The binder covers a surface of its target, a bacterial HicA family toxin from a type II toxin-antitoxin system, that spans strands bearing a tryptophan, a helix with positively charged side chains, and the neighbouring loops.

Target sequence: MPTLGPIKRVDLLRYLKQLGFTGPYPGGNHQFMQQGSLKVWLPNPHQGDISKAFLSKILRQAGISREQWENL

The starting design is a 94-residue minibinder: SAAERLLAAKFAYGRRKAREVRALLEALPDTAESEEKRAFLNFAVELLDEAVEAFERGGLDGYDDEDYDYTPADAYDMFMDMVRETEKDIRALQ

Backbone model:
Amino acid sequence: MPTLGPIKRVDLLRYLKQLGFTGPYPGGNHQFMQQGSLKVWLPNPHQGDISKAFLSKILRQAGISREQWENL
Amino acid sequence: SAAERLLAAKFAYGRRKAREVRALLEALPDTAESEEKRAFLNFAVELLDEAVEAFERGGLDGYDDEDYDYTPADAYDMFMDMVRETEKDIRALQ
């Protein structure tokens, strides 16, 4: 069951794949996940985990509701 | 310092690049896809604006939020990736 953050990058990728995203794909300095034309950019955290604040931005960008996220 | 001046110049360049990409986007017909790219570009600009504010407050170490493991330079790099990828997608639609 995914947390609302902080979350390891590998876990975020796994959950996004469960939701139908593919990737990660190269985009220069950062990678992204993609579903259709929608691209969701992945941070390179300095301390290894993706912060709660940044996870919230990712979910908003991906159009993933809190309810969808909590039911993974 | 020289590093701070460089980052400020990067911010200015990034804003110019975003304006160029937005102009390309505005030349496309209004479709669900072009609207999605517009919203994505707006989100990228918001990220840059937050980085600029952080830089103005705390310089190169900018962000003072324990939950946000990012520097203003990191945010600039991500912003540029987003804008460049948007440009590629727009040109593929032409």
């Amino acid at each position: 069951m995914p947390t609302l953050g902080p979350i390891k990058r590998v876990d975020l990728l796994r959950y996004l794949k469960q939701l139908g995203f593919t990737g990660p794909y190269p985009g220069g300095n950062h990678q992204f996940m993609q579903q259709g034309s929608l691209k969701v950019w992945l941070p390179n955290p300095h301390q290894g985990d993706i912060s709660k604040a940044f996870l919230s931005k990712i979910l908003r960008q991906a159009g993933i509701s809190r309810e969808q996220w909590e039911n993974l | 310092s020289a590093a701070e001046r460089l980052l400020a110049a990067k911010f200015a360049y990034g804003r110019r690049k975003a304006r160029e990409v937005r102009a390309l986007l505005e030349a496309l017909p209004d479709t669900a896809e072009s609207e999605e790219k517009r919203a994505f570009l707006n989100f990228a600009v918001e990220l840059l604006d937050e980085a600029v504010e952080a830089f103005e407050r705390g310089g190169l170490d900018g962000y003072d939020d324990e939950d946000y493991d990012y520097t203003p330079a990191d945010a600039y790099d991500m912003f540029m990736d987003m804008v460049r990828e948007t440009e590629k997608d727009i040109r593929a639609l032409q």

Target residues are always marked as such; all others belong to the binder. Binder helix 2 runs from target S37 to target K57, R60 and Q61, the following loop reaches target F54, and helix 3 crosses target W41 and the target's G27 to H30 loop.

Every structure here is predicted, and every binding outcome is inferred from those models rather than measured. Each mutant is compared with the baseline, the best design so far.

## Mutant 1

Problem: What does M82->Y do in helix 3?

Solution: Predicted affinity decreases, so M82 stays. Methionine rests against target W41. Tyrosine may be too bulky there, but the mutant cannot be placed reliably, leaving its contacts uncertain.

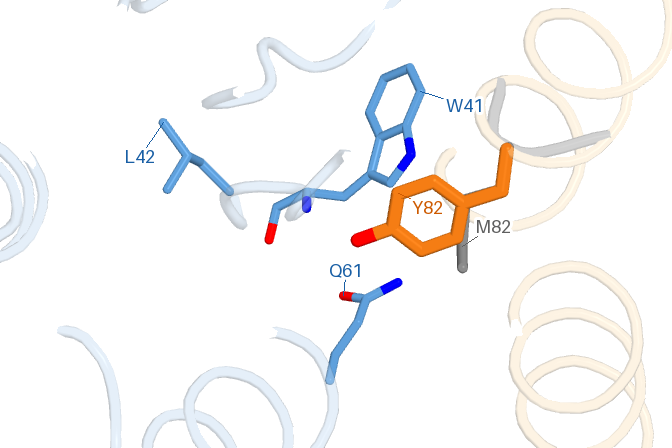
M82->Y laid onto the baseline's pose, with the old side chain gray, the new one orange, and target W41, L42 and Q61 blue. Throughout, dashed lines are the polar contacts of just the one model drawn; the text follows the consensus of the predictions, so the two can differ.

## Mutant 2

Problem: How does F40->N in helix 2 fare?

Solution: The mutant is predicted to bind more tightly and becomes the baseline. Phenylalanine lies against target W41 and Q61, whereas asparagine only grazes target S37, L38 and K39. These contacts alone do not explain the gain, though a small polar group may suit the target's strand backbone.

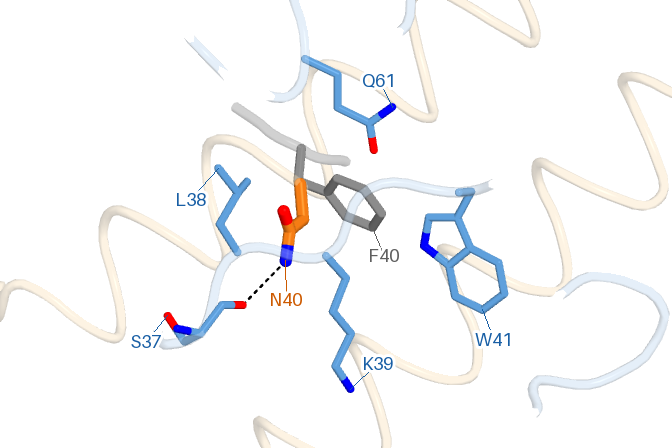
F40->N beside target S37, L38, K39, W41 and Q61.

## Mutant 3

Problem: What follows from E36->A in helix 2?

Solution: Predicted affinity increases, and the substitution is kept. Glutamate hydrogen-bonds to target S37. Alanine gives up those bonds but nestles against target S37 and L38, while binder N40 gains a hydrogen bond to the target's K39 backbone. The smaller side chain may let the helix settle closer.

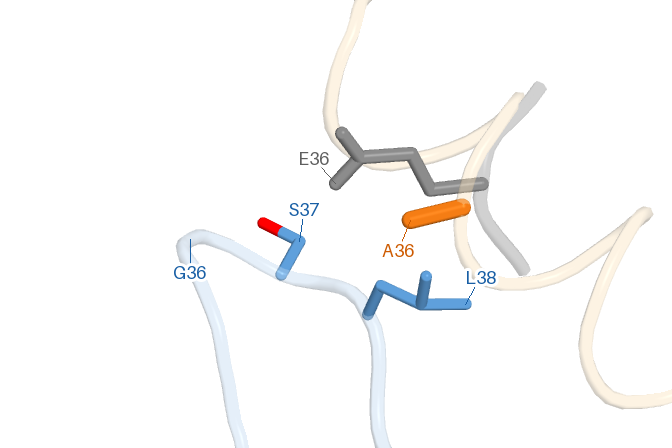
E36->A beside target G36, S37 and L38.

## Mutant 4

Problem: How does A36->L compare at the same position?

Solution: It is expected to be a weaker binder, so A36 remains. Leucine touches target S37 but loses target L38, and binder N40 loses its backbone partner. This fits a preference for small size, since alanine beats both leucine and glutamate.

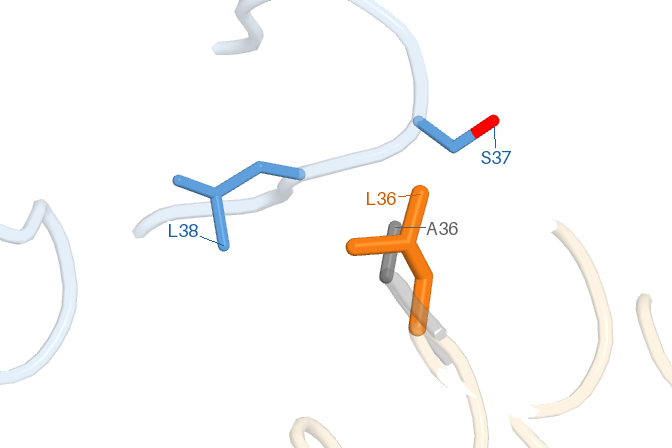
A36->L beside target S37 and L38.

## Mutant 5

Problem: What is the effect of F43->N in helix 2?

Solution: The mutant is superior by the score and is carried forward. Phenylalanine leans on target K57 and Q61. Asparagine keeps contact with target Q61 and hydrogen-bonds to its backbone, while binder N40 replaces binder K37 in bonding to the target's S37 backbone. Binder K37 also no longer sits near target K39, possibly easing repulsion between their positive charges.

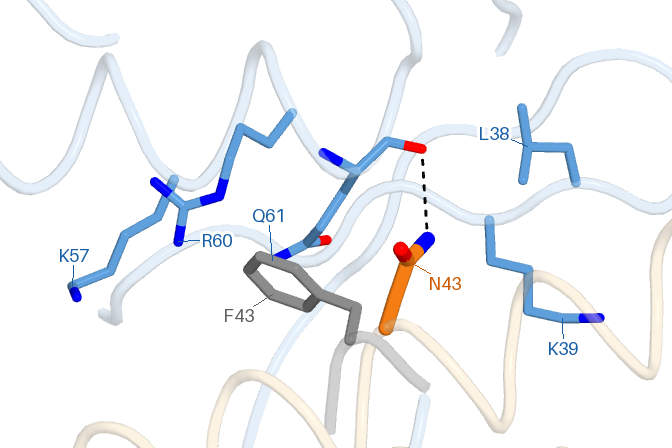
F43->N near target K57, R60 and Q61.

## Mutant 6

Problem: What happens with D81->T in helix 3?

Solution: Predicted affinity is far lower, and D81 stays. Aspartate hydrogen-bonds to the backbone of target N29 and H30 and to that histidine's side chain. Threonine merely rests on target H30 and W41, and binder N40 and N43 lose hydrogen bonds too. Losing this network probably explains the drop.

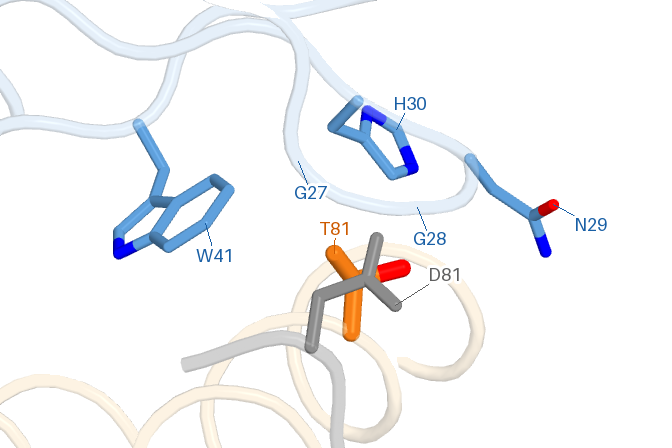
D81->T beside target G27 to H30 and W41.

## Mutant 7

Problem: How does D67->E in the binder's loop fare?

Solution: Predicted affinity is about the same, so the baseline holds. Both acids only brush target S51, and the extra length finds no new partner.

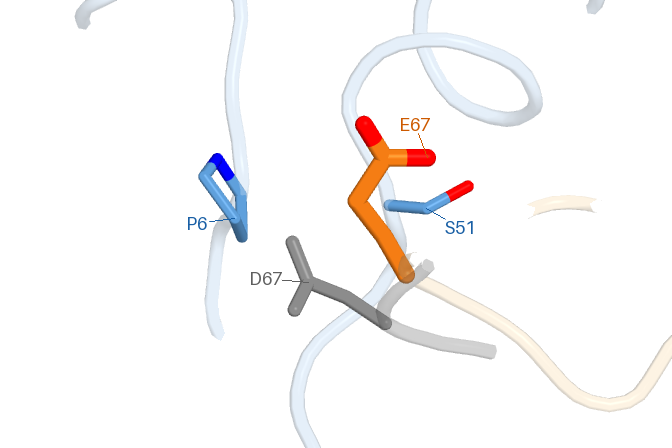
D67->E near target P6 and S51.

## Mutant 8

Problem: What does E46->D do in helix 2?

Solution: The mutant is comparable by the score and is not kept. Glutamate forms a salt bridge with target R60, while the shorter aspartate has no lasting contact. That bridge apparently contributes little.

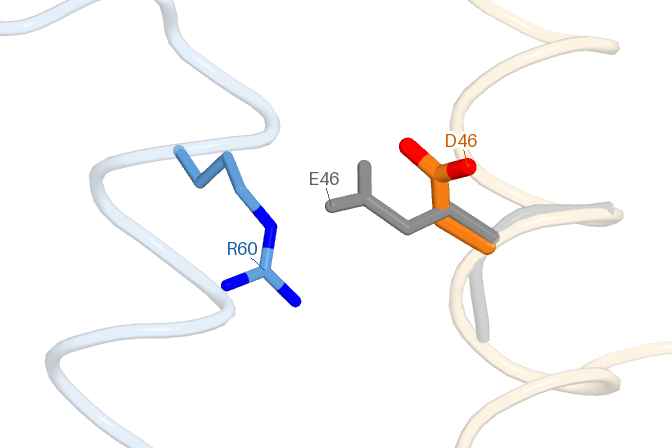
E46->D near target R60.

## Mutant 9

Problem: What comes of M78->L in helix 3?

Solution: It is predicted to bind about as tightly, and M78 stays. Both side chains sit against target H30, W41 and F54. Despite some contact shifts elsewhere, leucine seems to cover this aromatic patch equally well.

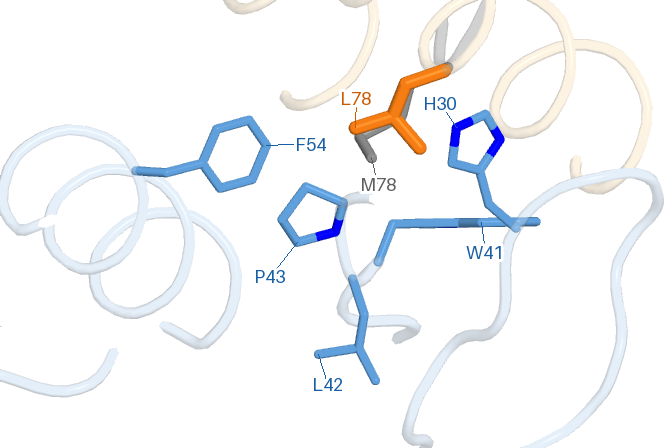
M78->L beside target H30, W41 and F54.

## Mutant 10

Problem: How does Y68->Q in the loop compare?

Solution: Predicted affinity hardly moves, so Y68 remains. Neither side chain holds a steady contact with the target, which suggests that the ring adds little here.

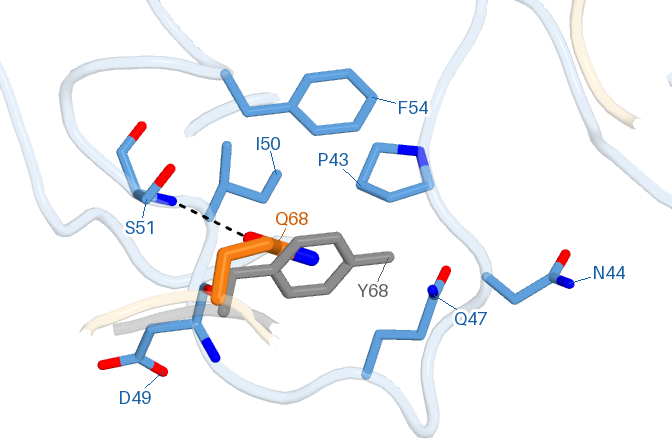
Y68->Q near target P43, D49, S51 and F54.

## Mutant 11

Problem: What is the effect of D67->F in the loop?

Solution: The mutant is expected to be a similar binder and is set aside. Aspartate skims target S51, whereas phenylalanine lies against target A53 and K57. Added contact does not necessarily raise predicted affinity.

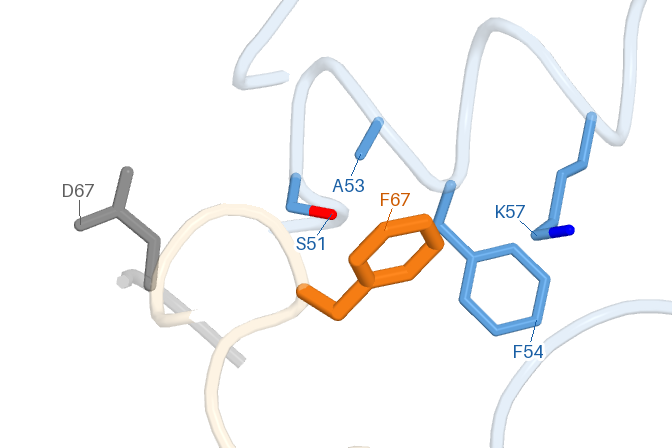
D67->F near target S51, A53 and K57, with the old binder laid onto the new pose.

## Mutant 12

Problem: What follows from D81->G in helix 3?

Solution: The mutant is predicted to bind much more weakly and is dropped. Glycine makes none of aspartate's hydrogen bonds to target N29 and H30, and scarcely reaches target G27 and W41. Its flexibility may also loosen the helix.

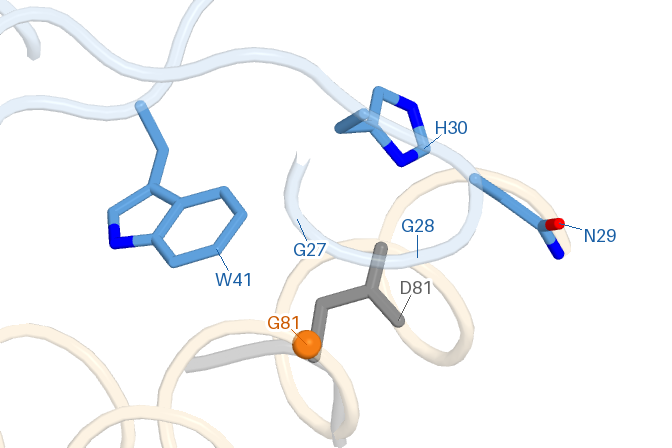
D81->G beside target G27 to H30 and W41.

## Mutant 13

Problem: How does D77->S in helix 3 fare?

Solution: The two designs are about level by the score, so D77 stays. Aspartate grazes target H30, while serine hydrogen-bonds to target N29. The new bond may simply replace one with water.

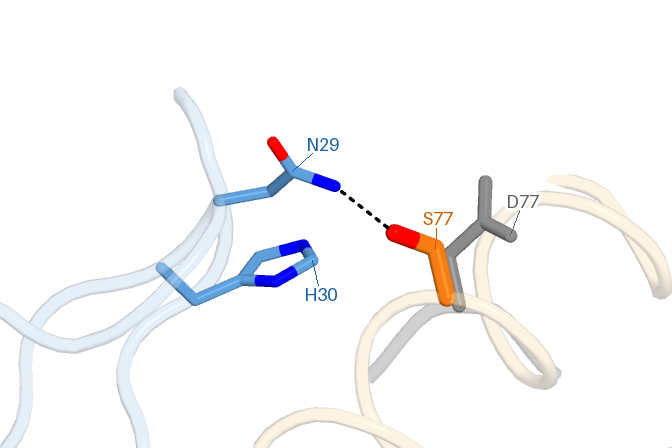
D77->S beside target N29 and H30.

## Mutant 14

Problem: What does Y68->S do in the loop?

Solution: Predicted affinity is essentially unchanged, and the baseline stands. Like tyrosine, the much smaller serine has no persistent target contact, so size seems unimportant here.

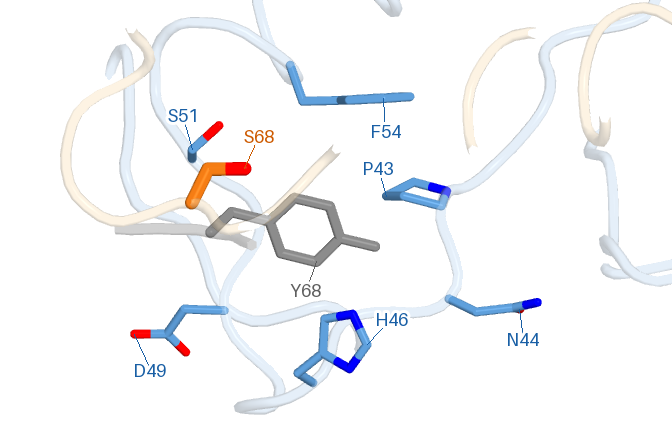
Y68->S near target H46, D49, S51 and F54.

## Mutant 15

Problem: What happens with Y68->E at that position?

Solution: It is expected to bind about as well and is not adopted. Glutamate, like tyrosine, finds no stable partner. Binder D67 gains a hydrogen bond to target S51, with no evident benefit.

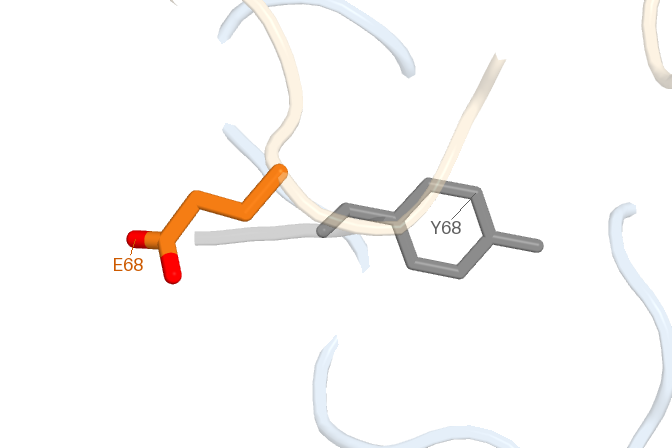
Y68->E with the old binder laid onto the new pose and no target residue close enough to draw.

## Mutant 16

Problem: How does M78->Y in helix 3 compare?

Solution: Predicted affinity is similar, so methionine remains. Tyrosine keeps the contacts with target H30, W41 and F54, adds target L42 and P43, and hydrogen-bonds to target Q61 and the target's W41 backbone. Losses elsewhere may offset this: binder N40 gives up its bond to target S37, and binder D81 leaves target W41.

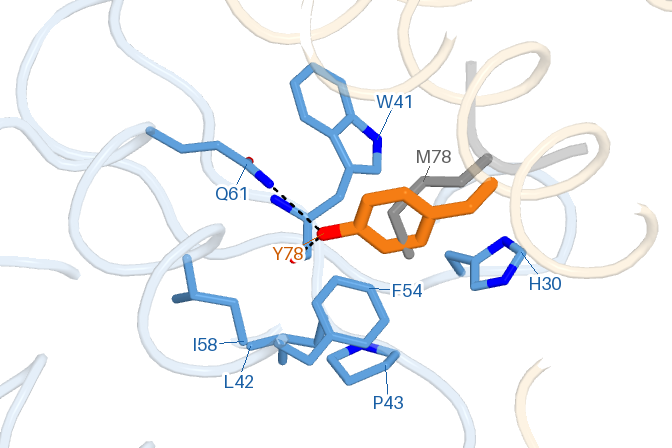
M78->Y among target H30, W41, L42, P43, F54 and Q61.

## Mutant 17

Problem: What comes of D81->N in helix 3?

Solution: The mutant is far inferior by the score, and D81 is retained. Asparagine bonds to the backbone of target G27 and N29 but loses aspartate's hydrogen bonds to target H30. Since threonine, glycine and even this similarly shaped amide all fall well short, the target loop probably favors a charged carboxylate facing its backbone NH groups.

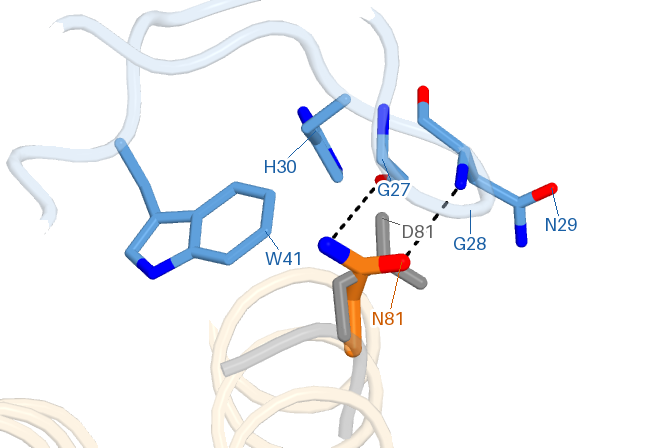
D81->N beside target G27 to H30 and W41.

## Mutant 18

Problem: What is the effect of D89->E in helix 3?

Solution: Predicted affinity barely changes, so D89 stays. Either acid forms a salt bridge with target K39, whose flexible side chain can presumably accommodate both lengths.

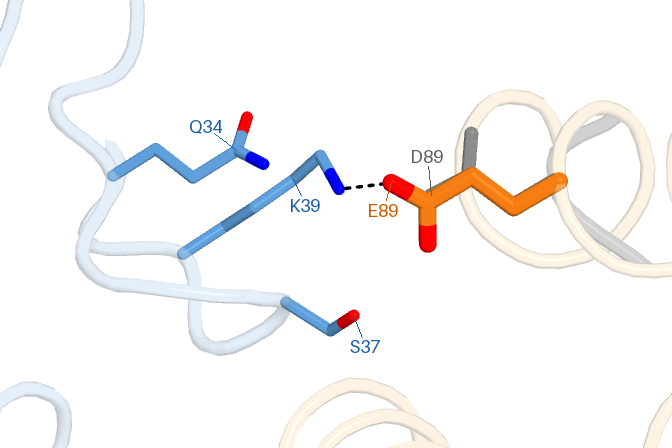
D89->E near target Q34, S37 and K39.

## Mutant 19

Problem: How does Y70->M in the loop fare?

Solution: It is expected to be a stronger binder and becomes the baseline. Both side chains lie against target F54, but methionine may let the loop settle differently. Binder D67 now touches target A53 and forms a salt bridge with target K57, and binder Y68 hydrogen-bonds to the target's D49 backbone. These gains seem to outweigh losing E50's bridge to target K57 and D81's bond to the target's H30 side chain.

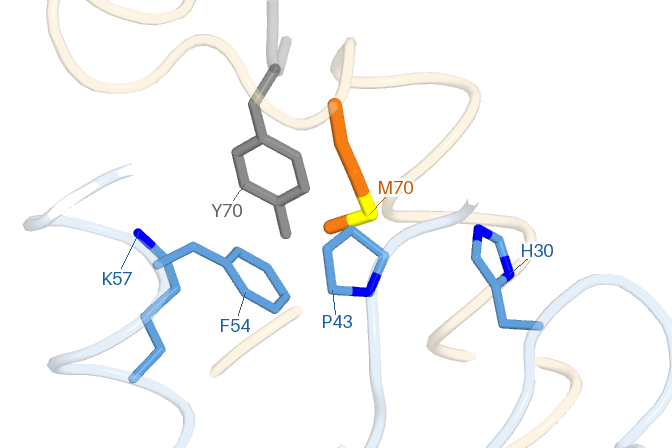
Y70->M near target H30, P43, F54 and K57.

## What this target wants

The best design combines E36->A, F40->N, F43->N and Y70->M, and its predicted affinity is far higher than the starting design's, with a confidently modelled interface.

Final sequence: SAAERLLAAKFAYGRRKAREVRALLEALPDTAESEAKRANLNNAVELLDEAVEAFERGGLDGYDDEDYDMTPADAYDMFMDMVRETEKDIRALQ

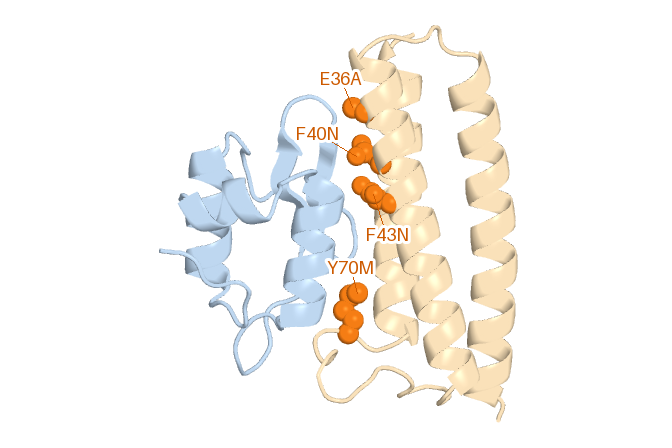
The final complex, with the target pale blue, the binder pale orange and side chains that differ from the start as orange spheres.

On helix 3, the predictions strongly favor aspartate at position 81, hydrogen-bonded to the backbone of the target's G28 to H30 loop. Nearby, they prefer methionine to tyrosine at 82 against target W41, and accept methionine, leucine or tyrosine at 78.

On helix 2, they favor a small alanine at 36 against target S37 and L38, and polar asparagines at 40 and 43, facing the target's strand backbone and target Q61 respectively. In the loop, they prefer flexible methionine to tyrosine at 70 against target F54. Positions 46, 67, 68, 77 and 89 tolerate the substitutions tried, although all were tested before Y70->M altered the loop's contacts.

The predictions argue against long side chains at 36, phenylalanine at 40 or 43, and above all the loss of the carboxylate at 81.